Antibody Fv variants against a Eubacteriales helix-turn-helix transcriptional regulator

The target is a helix-turn-helix transcriptional regulator from Eubacteriales, its residues written without a prefix: MPISYKKLFVLMQEKGLTTYRIRKESILSQSTLQNLRRGDNVSTEAIATLCRILHCQPGDIMEYVDD

The starting Fv, with heavy (H:) and light (L:) chains each numbered sequentially: VH: QVQLQESGPGLVKPSQTLSLTCSFSGFSLSTTGLGVGWIRQPSGKGLEWLAYIESDGDKIYNPSLKSRLTISKDTSKNQVSLKITSVTAADTAVYFCARKRGSNFEYWGQGTLVTVSS VL: DIQMTQSTSSLSASVGDRVTITCRASQRIGFALAWYQQKPGKAVKLLIYYTDYLYSGVPSRFSGSGSGTDYTLTISSLQQEDFATYFCQQEDDGLLTFGQGTKLEIK

Here is the predicted structure of the unmutated complex.
């Protein structure tokens, strides 16, 4: 997929936020977390939620990857 | 500097419970986002993840072994413990503890050998 | 469960060689793929995390790549201290799986 969320997971690790904690606290669904891991479709609502929690901008958590 | 050290019984008889302790220094499990996990390695074989516990108390177990595993922590003592019930010869391995951050084990102990034998 | 396969259990190489070690997932995973180095009598070391991020203190001759199901660790110019066993590890939904390991030996 042309969108990578690797930057998101690097930032989460730096701030001590785990994907397990996100799912346990119902911040995002399991299916949304898997889509983020694989670069599949996620809603802009999910992006906004992550930016709020991480105090960042969308460009800090996602990247267009040239084919 | 981050250090972890495993301690265990060395020898355990079949059907008994194996108890392991990880003592660590240079960090605390009061720090958000950190965890400690257990990994084992039978002689000449690969690594098998067993469990980890996070700073917030969340516990995750390898599903194939979950019914036999109990992980716990004592944050004030900088210790994490693992119990494995009903051991067999298949549980003979070197047992490692390691600090977890994100998806990764950053720092590992040297490992402790546990032999299950009658 | 996701299985990680390192199809080569042992690999012979000489100092100065470029070496690649491969790891394959049984289904598509993301980028949460790490590489570890194990030597007898020493603590296991994290080399690479999130597919291609070099862990602090790891020499730049180590690099990682991959996507989907196929992942590689590359050592660009093998040094004497690099003879070891290398494991890949993935994370999916909190569950962790290691490959079987690839032992890198002196030719």
């Amino acid at each position: 997929m042309p969108i990578s969320y690797k930057k998101l997971f690097v930032l989460m690790q730096e701030k001590g936020l785990t994907t397990y904690r996100i799912r346990k606290e119902s911040i995002l669904s399991q299916s949304t977390l898997q889509n983020l891991r694989r670069g599949d479709n996620v809603s802009t609502e999910a992006i906004a939620t992550l930016c709020r929690i991480l105090h960042c901008q969308p460009g800090d958590i996602m990247e267009y990857v040239d084919d | 500097q981050v250090q972890l050290q495993e301690s265990g019984p060395g020898l355990v008889k079949p059907s008994q419970t194996l108890s392991l302790t990880c003592s660590f220094s240079g960090f605390s499990l009061s720090t958000t986002g950190l965890g400690v996990g257990w990994i084992r390695q039978p002689s000449g074989k690969g690594l098998e993840w067993l469990a980890y516990i996070e700073s917030d108390g969340d516990k995750i177990y390898n599903p194939s072994l979950k019914s036999r595993l109990t992980i716990s922590k004592d944050t004030s003592k900088n210790q994490v413990s693992l119990k494995i019930t009903s051991v067999t010869a298949a549980d003979t391995a070197v047992y490692f503890c390691a600090r977890k951050r994100g998806s990764n084990f950053e720092y590992w102990g040297q490992g402790t050998l546990v032999t299950v034998s009658s | 469960d996701i299985q990680m396969t390192q199809s080569t259990s042992s690999l012979s190489a000489s100092v100065g060689d470029r070496v690649t070690i491969t790891c394959r997932a049984s289904q598509r995973i993301g980028f949460a793929l790490a590489w570890y180095q194990q030597k007898p009598g020493k603590a296991v070391k994290l080399l690479i995390y999130y597919t291609d991020y070099l862990y602090s203190g790891v020499p730049s001759r180590f690099s990682g790549s991959g996507s989907g199901t196929d992942y590689t660790l590359t050592i660009s110019s093998l040094q004497q201290e690099d003879f070891a066993t290398y494991f890949c590890q993935q994370e999916d939904d909190g569950l962790l799986t290691f490959g079987q390991g690839t032992k890198l030996e002196i030719k």

Every structure and outcome described here comes from computational prediction, not from measurement.

The first candidate makes the change L:E91Q in CDR-L3 and ranks far higher than the starting design. The glutamate only grazes T19 and R37, whereas the glutamine hydrogen bonds to Q13. H:N104 also comes to rest against Q13, and the framework residue L:Y49 gains packing and a hydrogen bond with E14. An amide can both donate and accept hydrogen bonds, which probably suits Q13 better than a carboxylate does. This candidate becomes the reference, the best design so far and the base for further changes.

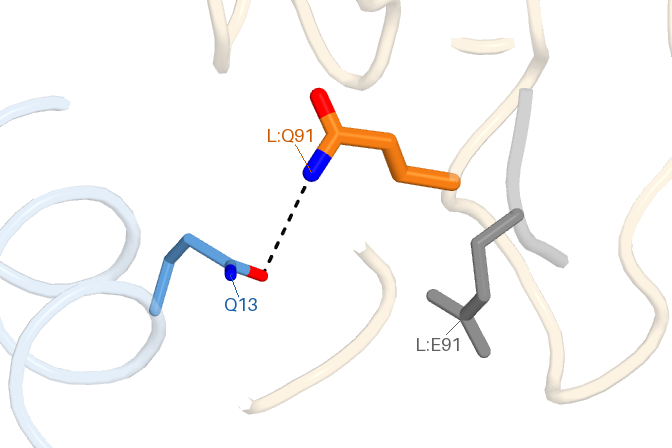
L:E91Q beside Q13, with the old binder laid onto the new pose, the old side chain in gray, the new one in orange and target residues in blue. Only one of the repeated predictions is pictured each time, with dashes for its possible hydrogen bonds; the text goes by what most predictions agree on, which may be fewer bonds.

L:G30Y, in CDR-L1, ranks higher than the reference. The glycine has no lasting contact with the target, while the tyrosine lies against R37 and R38. Aromatic rings pack well along arginine side chains, and this added surface is the likely source of the gain. The change is carried forward.

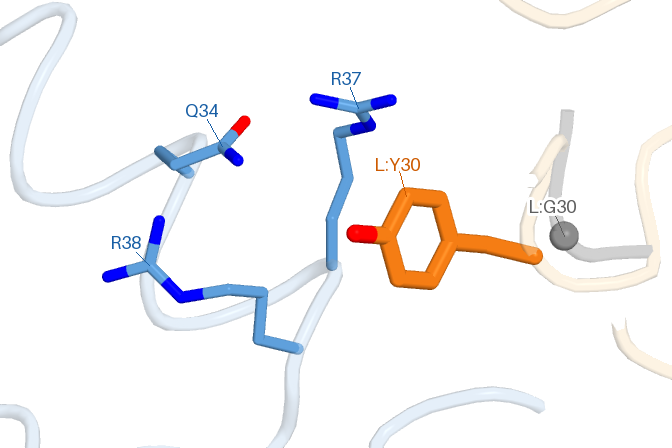
L:G30Y with target residues Q34, R37 and R38.

With H:R101E in CDR-H3, the design ranks far lower. The backbone hydrogen bond to Q13 survives, but the arginine's packing against E14 is gone, and both H:N104 and L:Q91 lose their hydrogen bonds to Q13. A plausible reading is that a negative charge near E14 is repelled and unsettles the residues around Q13. The reference keeps its arginine.

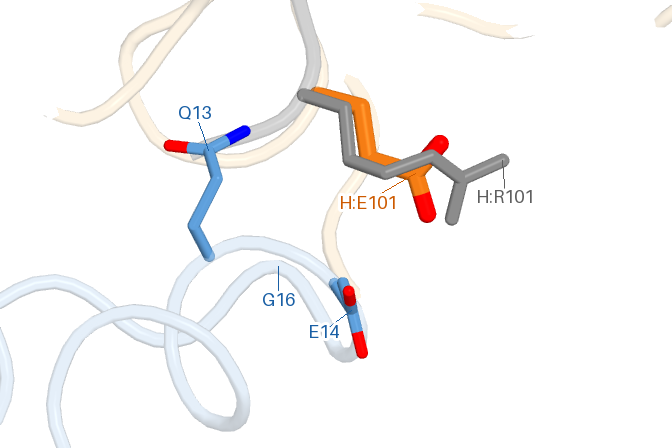
H:R101E near target residues Q13, E14 and G16.

H:L34V shortens a hydrophobic side chain in CDR-H1 and ranks about level with the reference. Neither leucine nor valine makes a consistent contact with the target, so the interface has little to gain or lose directly. The change is not kept.

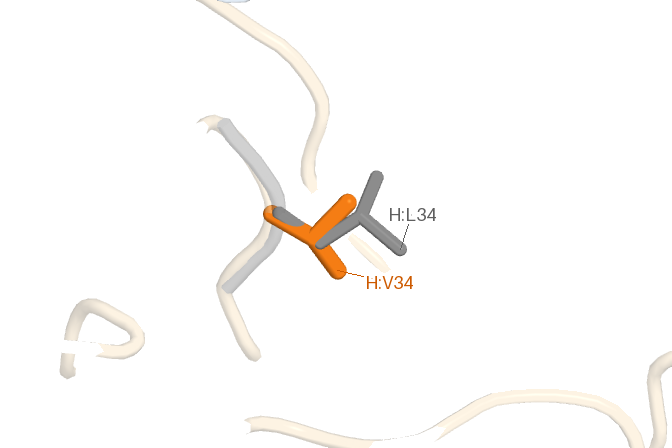
H:L34V, with no target residue close enough to be drawn.

The next candidate combines H:S55Y and H:D56Q in CDR-H2 with H:S103Y in CDR-H3, and it ranks higher. H:Y103 keeps the serine's backbone hydrogen bond to Q13 and reaches further, lying against T18 and hydrogen bonding to T19 and the backbone of Y20. H:Q56 trades a salt bridge with R21 for a hydrogen bond and packing, while H:Y55 only brushes R21 from a position that had no regular contact.

Nearby, H:D58 gains a salt bridge with R21 along with packing and a hydrogen bond at Y20, and H:R101 no longer rests on E14. The contacts suggest H:Y103 as a major contributor, but this candidate cannot separate the three changes. All three enter the reference.

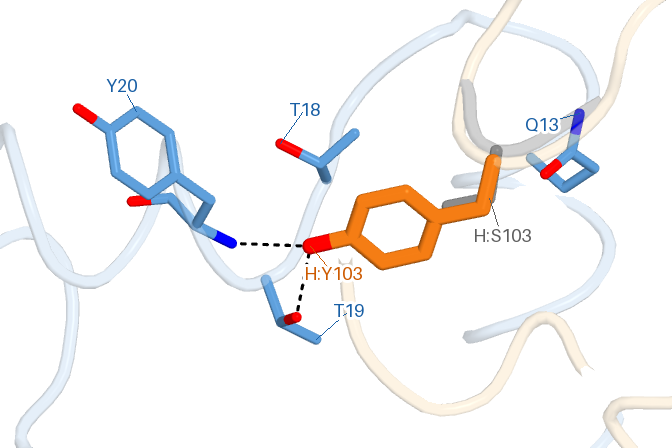
H:S103Y with target residues Q13, T18, T19 and Y20.

Restoring the aspartate through H:Q56D leaves the ranking essentially unchanged. A salt bridge with R21 replaces the glutamine's hydrogen bond and packing. R21 seems to accept either partner, which suggests that the previous gain owes little to this position. The reference retains H:Q56.

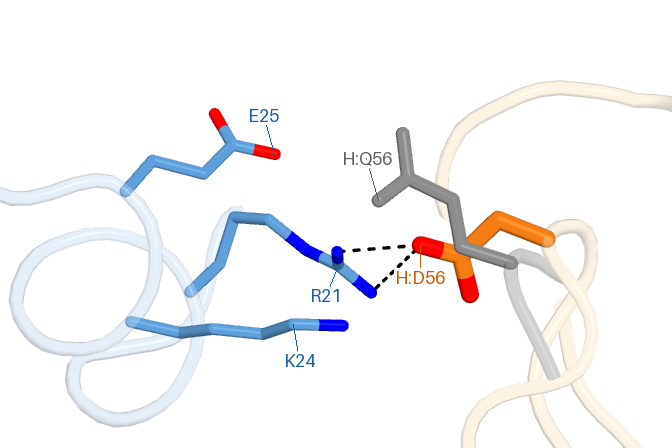
H:Q56D with target residues R21, K24 and E25.

H:E54D in CDR-H2, together with H:R101L and H:Y103P in CDR-H3, ranks far lower. The shorter H:D54 loses the salt bridge with R21. H:L101 touches Q13 without the former backbone hydrogen bond, and H:P103, which has no backbone NH, hardly meets Q13 and gives up T18, T19 and Y20. The pose shifts, costing H:D58 its hydrogen bond to Y20 and its salt bridge with R21. New light-chain packing at F9 and K6 apparently does not compensate. No single change can be blamed, and none is kept.

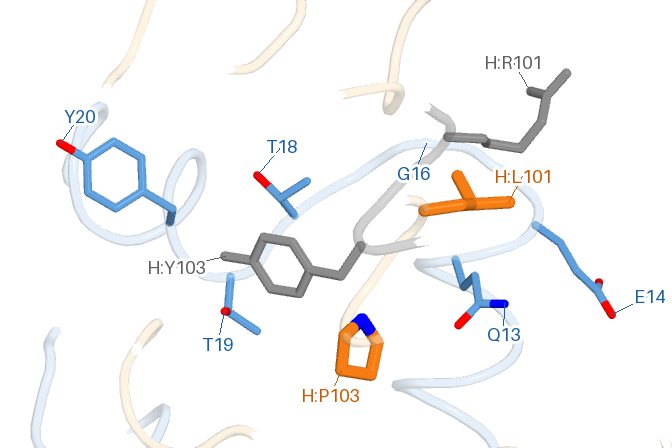
H:Y103P and H:R101L with target residues Q13, E14, G16, T18, T19 and Y20.

A candidate carrying H:G102D in CDR-H3 ranks far lower than the reference. The glycine sits in light contact with Q13, G16 and T18. With aspartate, the binder cannot be placed reliably on the target, so there are no new contacts to interpret. The loop may pass too close to the target here to fit a charged side chain. Glycine stays.

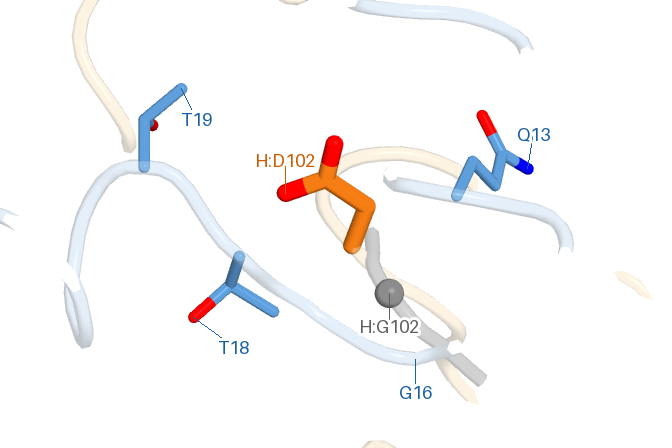
H:G102D near target residues Q13, G16 and T18.

Combining H:Y103L and H:N104I in CDR-H3 with L:Y50R in CDR-L2 gives a design that ranks far lower. In the reference, H:Y103 spans T18 to Y20, H:N104 hydrogen bonds to Q13, and L:Y50 covers F9 and V10. The variant's placement is too uncertain to assign contacts. Leucine and isoleucine cannot form side-chain hydrogen bonds, and arginine brings charge to a hydrophobic patch, so any of the three could contribute. The reference stands.

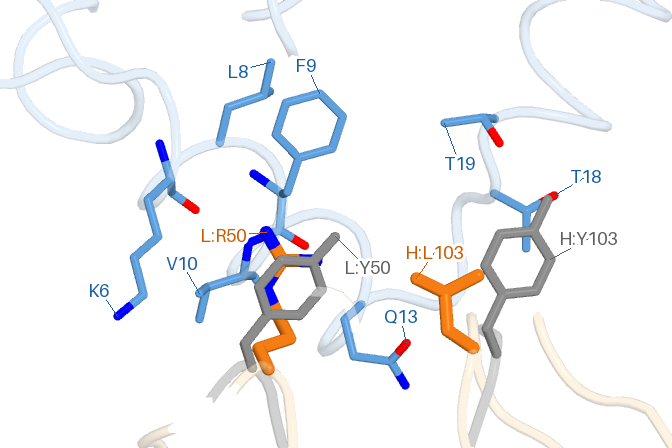
H:Y103L and L:Y50R, with the variant laid onto the earlier design's pose, near target residues including F9, V10, Q13, T18 and T19.

H:N104K on its own ranks far lower. The asparagine both hydrogen bonds to Q13 and nestles against it, whereas the lysine only skims Q13 and E14. H:R101 loses its backbone hydrogen bond to Q13 as well. Although E14 is close, no salt bridge appears, so a compact fit at Q13 seems to matter more here than complementary charge. The asparagine is retained.

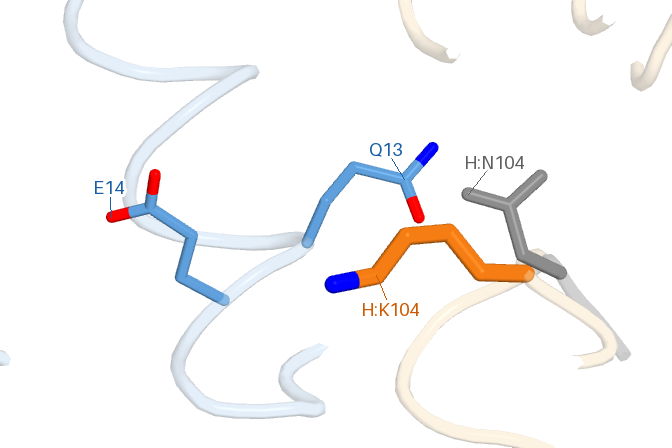
H:N104K beside target residues Q13 and E14.

In CDR-L3, L:D92G ranks about the same as the reference. The aspartate's salt bridge with R37 gives way to a hydrogen bond from the glycine backbone to the same residue. The new bond may offset the loss, or the salt bridge may add little to begin with. The reference keeps L:D92.

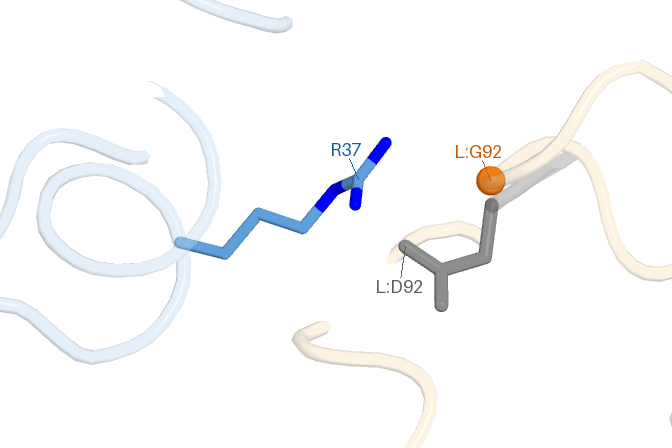
L:D92G beside target residue R37.

The change H:R101P ranks lower. Proline preserves the backbone hydrogen bond to Q13, and L:Y53 gains contact with K6, so the contacts do not explain the drop. Proline may restrict the loop, or a positive charge near E14 may be useful, which would also fit the larger fall with glutamate. The change is set aside.

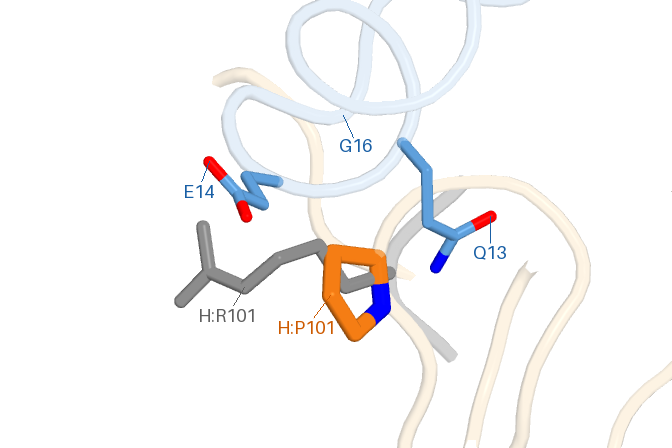
H:R101P with target residues Q13, E14 and G16.

With L:Y50L in CDR-L2, the candidate ranks lower. Leucine still covers F9 and V10, and it adds contact with Q13 and a backbone hydrogen bond to K6. H:R101, L:F31 and L:Y53 also gain some packing. However, L:Q91 loses its hydrogen bond to Q13, H:N104 its packing there, and L:Y49 its packing against E14. The tyrosine probably helps hold these neighbours in place, and it remains in the reference.

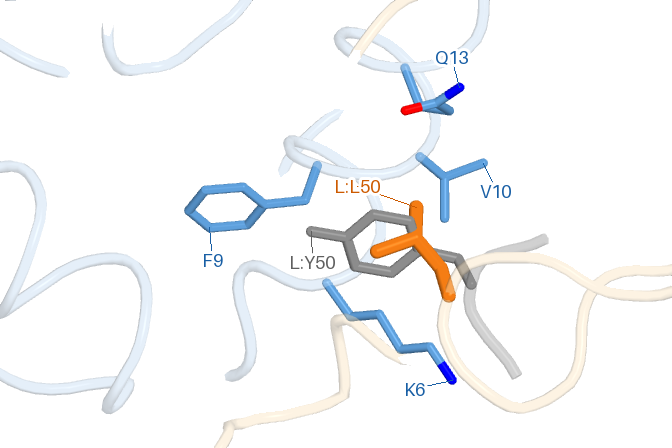
L:Y50L with target residues K6, F9, V10 and Q13.

H:D58Y in CDR-H2, H:N104S in CDR-H3 and L:Y53W in CDR-L2 together rank far lower. H:Y58 still leans on Y20 but lacks the aspartate's hydrogen bond to it and the salt bridges with R21 and K24. H:E54 and H:Q56 also let go of R21. H:S104 keeps a hydrogen bond to Q13 without the packing, and L:W53 meets V10 as the tyrosine does. The lost network around R21 is a likely cause, though the changes are not tested separately. All are dropped.

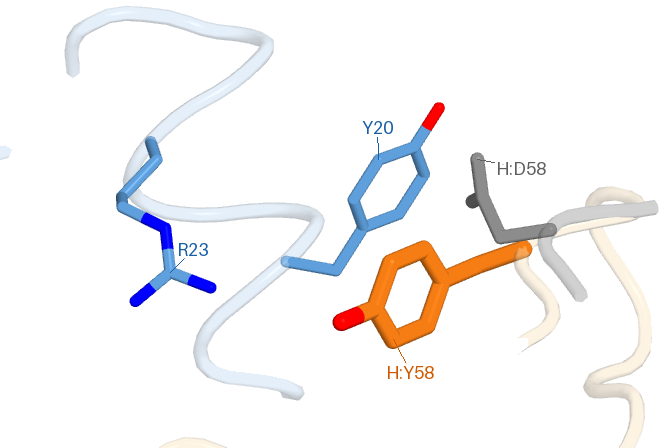
H:D58Y near target residues Y20 and R23, with the old binder laid onto the new pose.

H:G33S, in CDR-H1, ranks on a par with the reference. The glycine has only glancing contact with K15 and G16, while the serine settles against G16. Meanwhile H:D58 loses its hydrogen bond to Y20. These small effects may cancel, and the change is not carried forward.

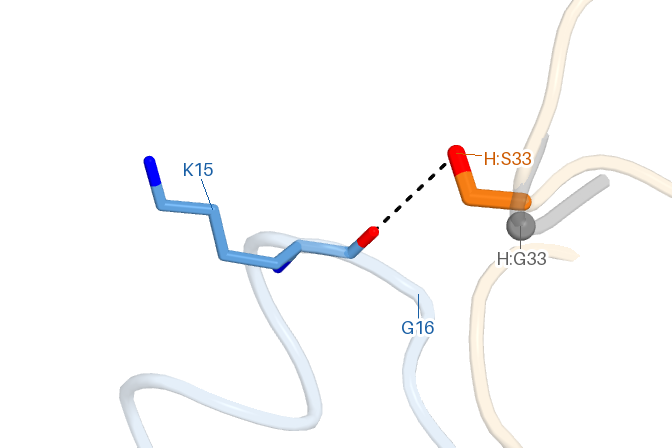
H:G33S beside target residues K15 and G16.

A candidate with H:D58R in CDR-H2 and H:K100N and H:Y103M in CDR-H3 ranks far lower. H:R58 retains only packing against Y20 and puts a positive charge where the aspartate pairs with R21 and K24. H:M103 keeps the backbone hydrogen bond to Q13 but none of the contacts from T18 to Y20, and H:N100 loses a faint contact with T18. H:I60 also leaves Y20, and H:R101 stops hydrogen bonding to Q13. Both the charge reversal and the missing tyrosine plausibly contribute. The reference is unchanged.

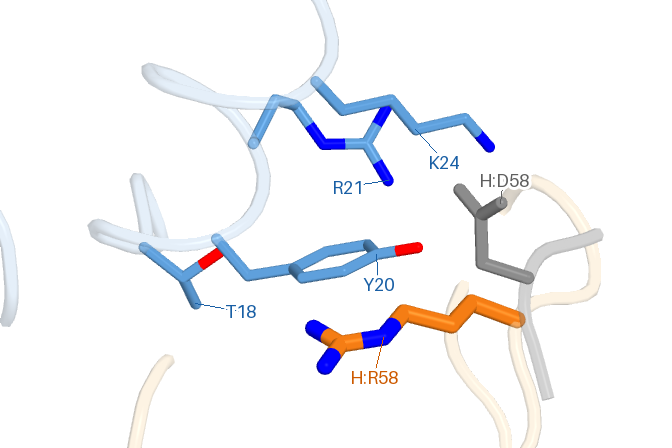
H:D58R with target residues T18, Y20, R21 and K24.

Made together, H:Q56D, H:Y103S and L:Q91G rank lower. H:D56 forms a salt bridge with R21 but also sits near the like charge of E25. H:S103 holds only the backbone hydrogen bond to Q13, and L:G91 has no side chain to reach that residue. H:D58 loses its hold on Y20, while new hydrogen bonds link L:Y30 to Q34 and the L:D92 backbone to T19. Since H:Q56D alone makes little difference, the other two changes are the likelier causes. None is adopted.

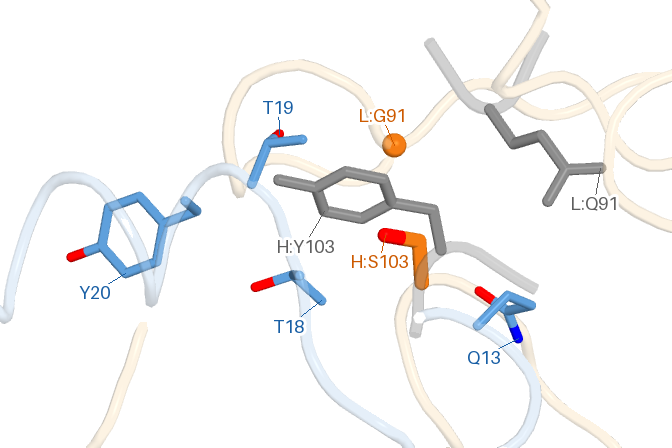
H:Y103S and L:Q91G with target residues Q13, T18, T19 and Y20.

H:Y103I, combined with L:Q27E in CDR-L1 and L:D92Q in CDR-L3, ranks far lower. Isoleucine keeps the backbone hydrogen bond to Q13 but loses T18, T19 and Y20. L:Q92 merely grazes R37 in place of a salt bridge, and L:E27 loses a marginal contact with that arginine. Q13 also loses its packing with H:N104 and its hydrogen bond with L:Q91. Because L:D92G tolerates losing the salt bridge, suspicion falls mainly on H:Y103I, although it is not isolated. These changes are not kept.

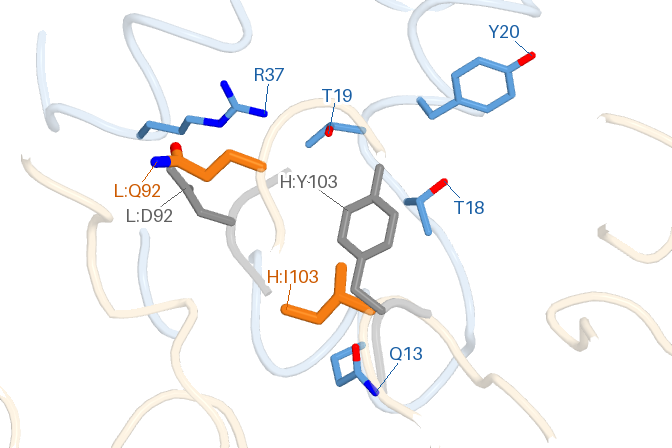
H:Y103I and L:D92Q with target residues Q13, T18, T19, Y20 and R37.

The best design overall carries L:E91Q, L:G30Y, H:S55Y, H:D56Q and H:S103Y. It ranks far higher than the start, and its interface is predicted with confidence. Its sequence is: VH: QVQLQESGPGLVKPSQTLSLTCSFSGFSLSTTGLGVGWIRQPSGKGLEWLAYIEYQGDKIYNPSLKSRLTISKDTSKNQVSLKITSVTAADTAVYFCARKRGYNFEYWGQGTLVTVSS VL: DIQMTQSTSSLSASVGDRVTITCRASQRIYFALAWYQQKPGKAVKLLIYYTDYLYSGVPSRFSGSGSGTDYTLTISSLQQEDFATYFCQQQDDGLLTFGQGTKLEIK

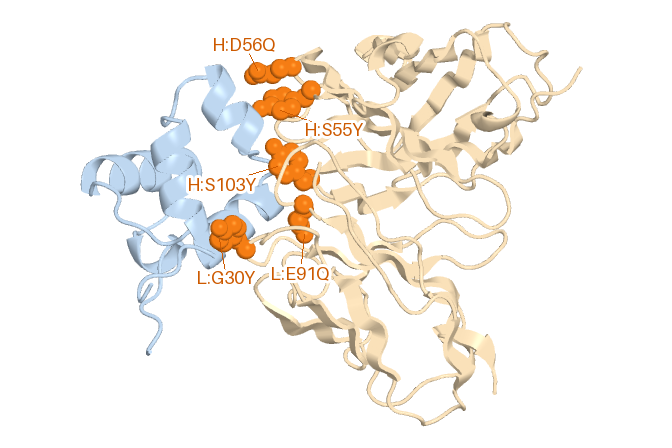
The whole final complex, with the target in pale blue, the binder in pale orange and the side chains that differ from the start as orange spheres.

Against this target, the predictions favor a binder that surrounds Q13 with neutral hydrogen-bonding groups: glutamine at L:91, asparagine at H:104, and the backbone at H:101 and H:103. Arginine is preferred at H:101 and glycine at H:102. Tyrosines suit the surrounding surface, with L:Y30 against R37 and R38, L:Y50 over F9 and V10, and H:Y103 along T18 to Y20. The basic residues R21 and K24 appear best matched by acids at H:54 and H:58, with either glutamine or aspartate at H:56. The evidence for H:54, H:58 and H:103 comes only from combined changes.

The predictions disfavor glutamate or proline at H:101, aspartate at H:102, lysine at H:104 and leucine at L:50, as well as combinations that remove H:D58 or H:Y103. Positions H:33, H:34 and L:92 tolerate the single changes tried. For predicted binding, extra packing appears most useful when it leaves the hydrogen bonds around Q13 and the salt bridges to R21 and K24 intact.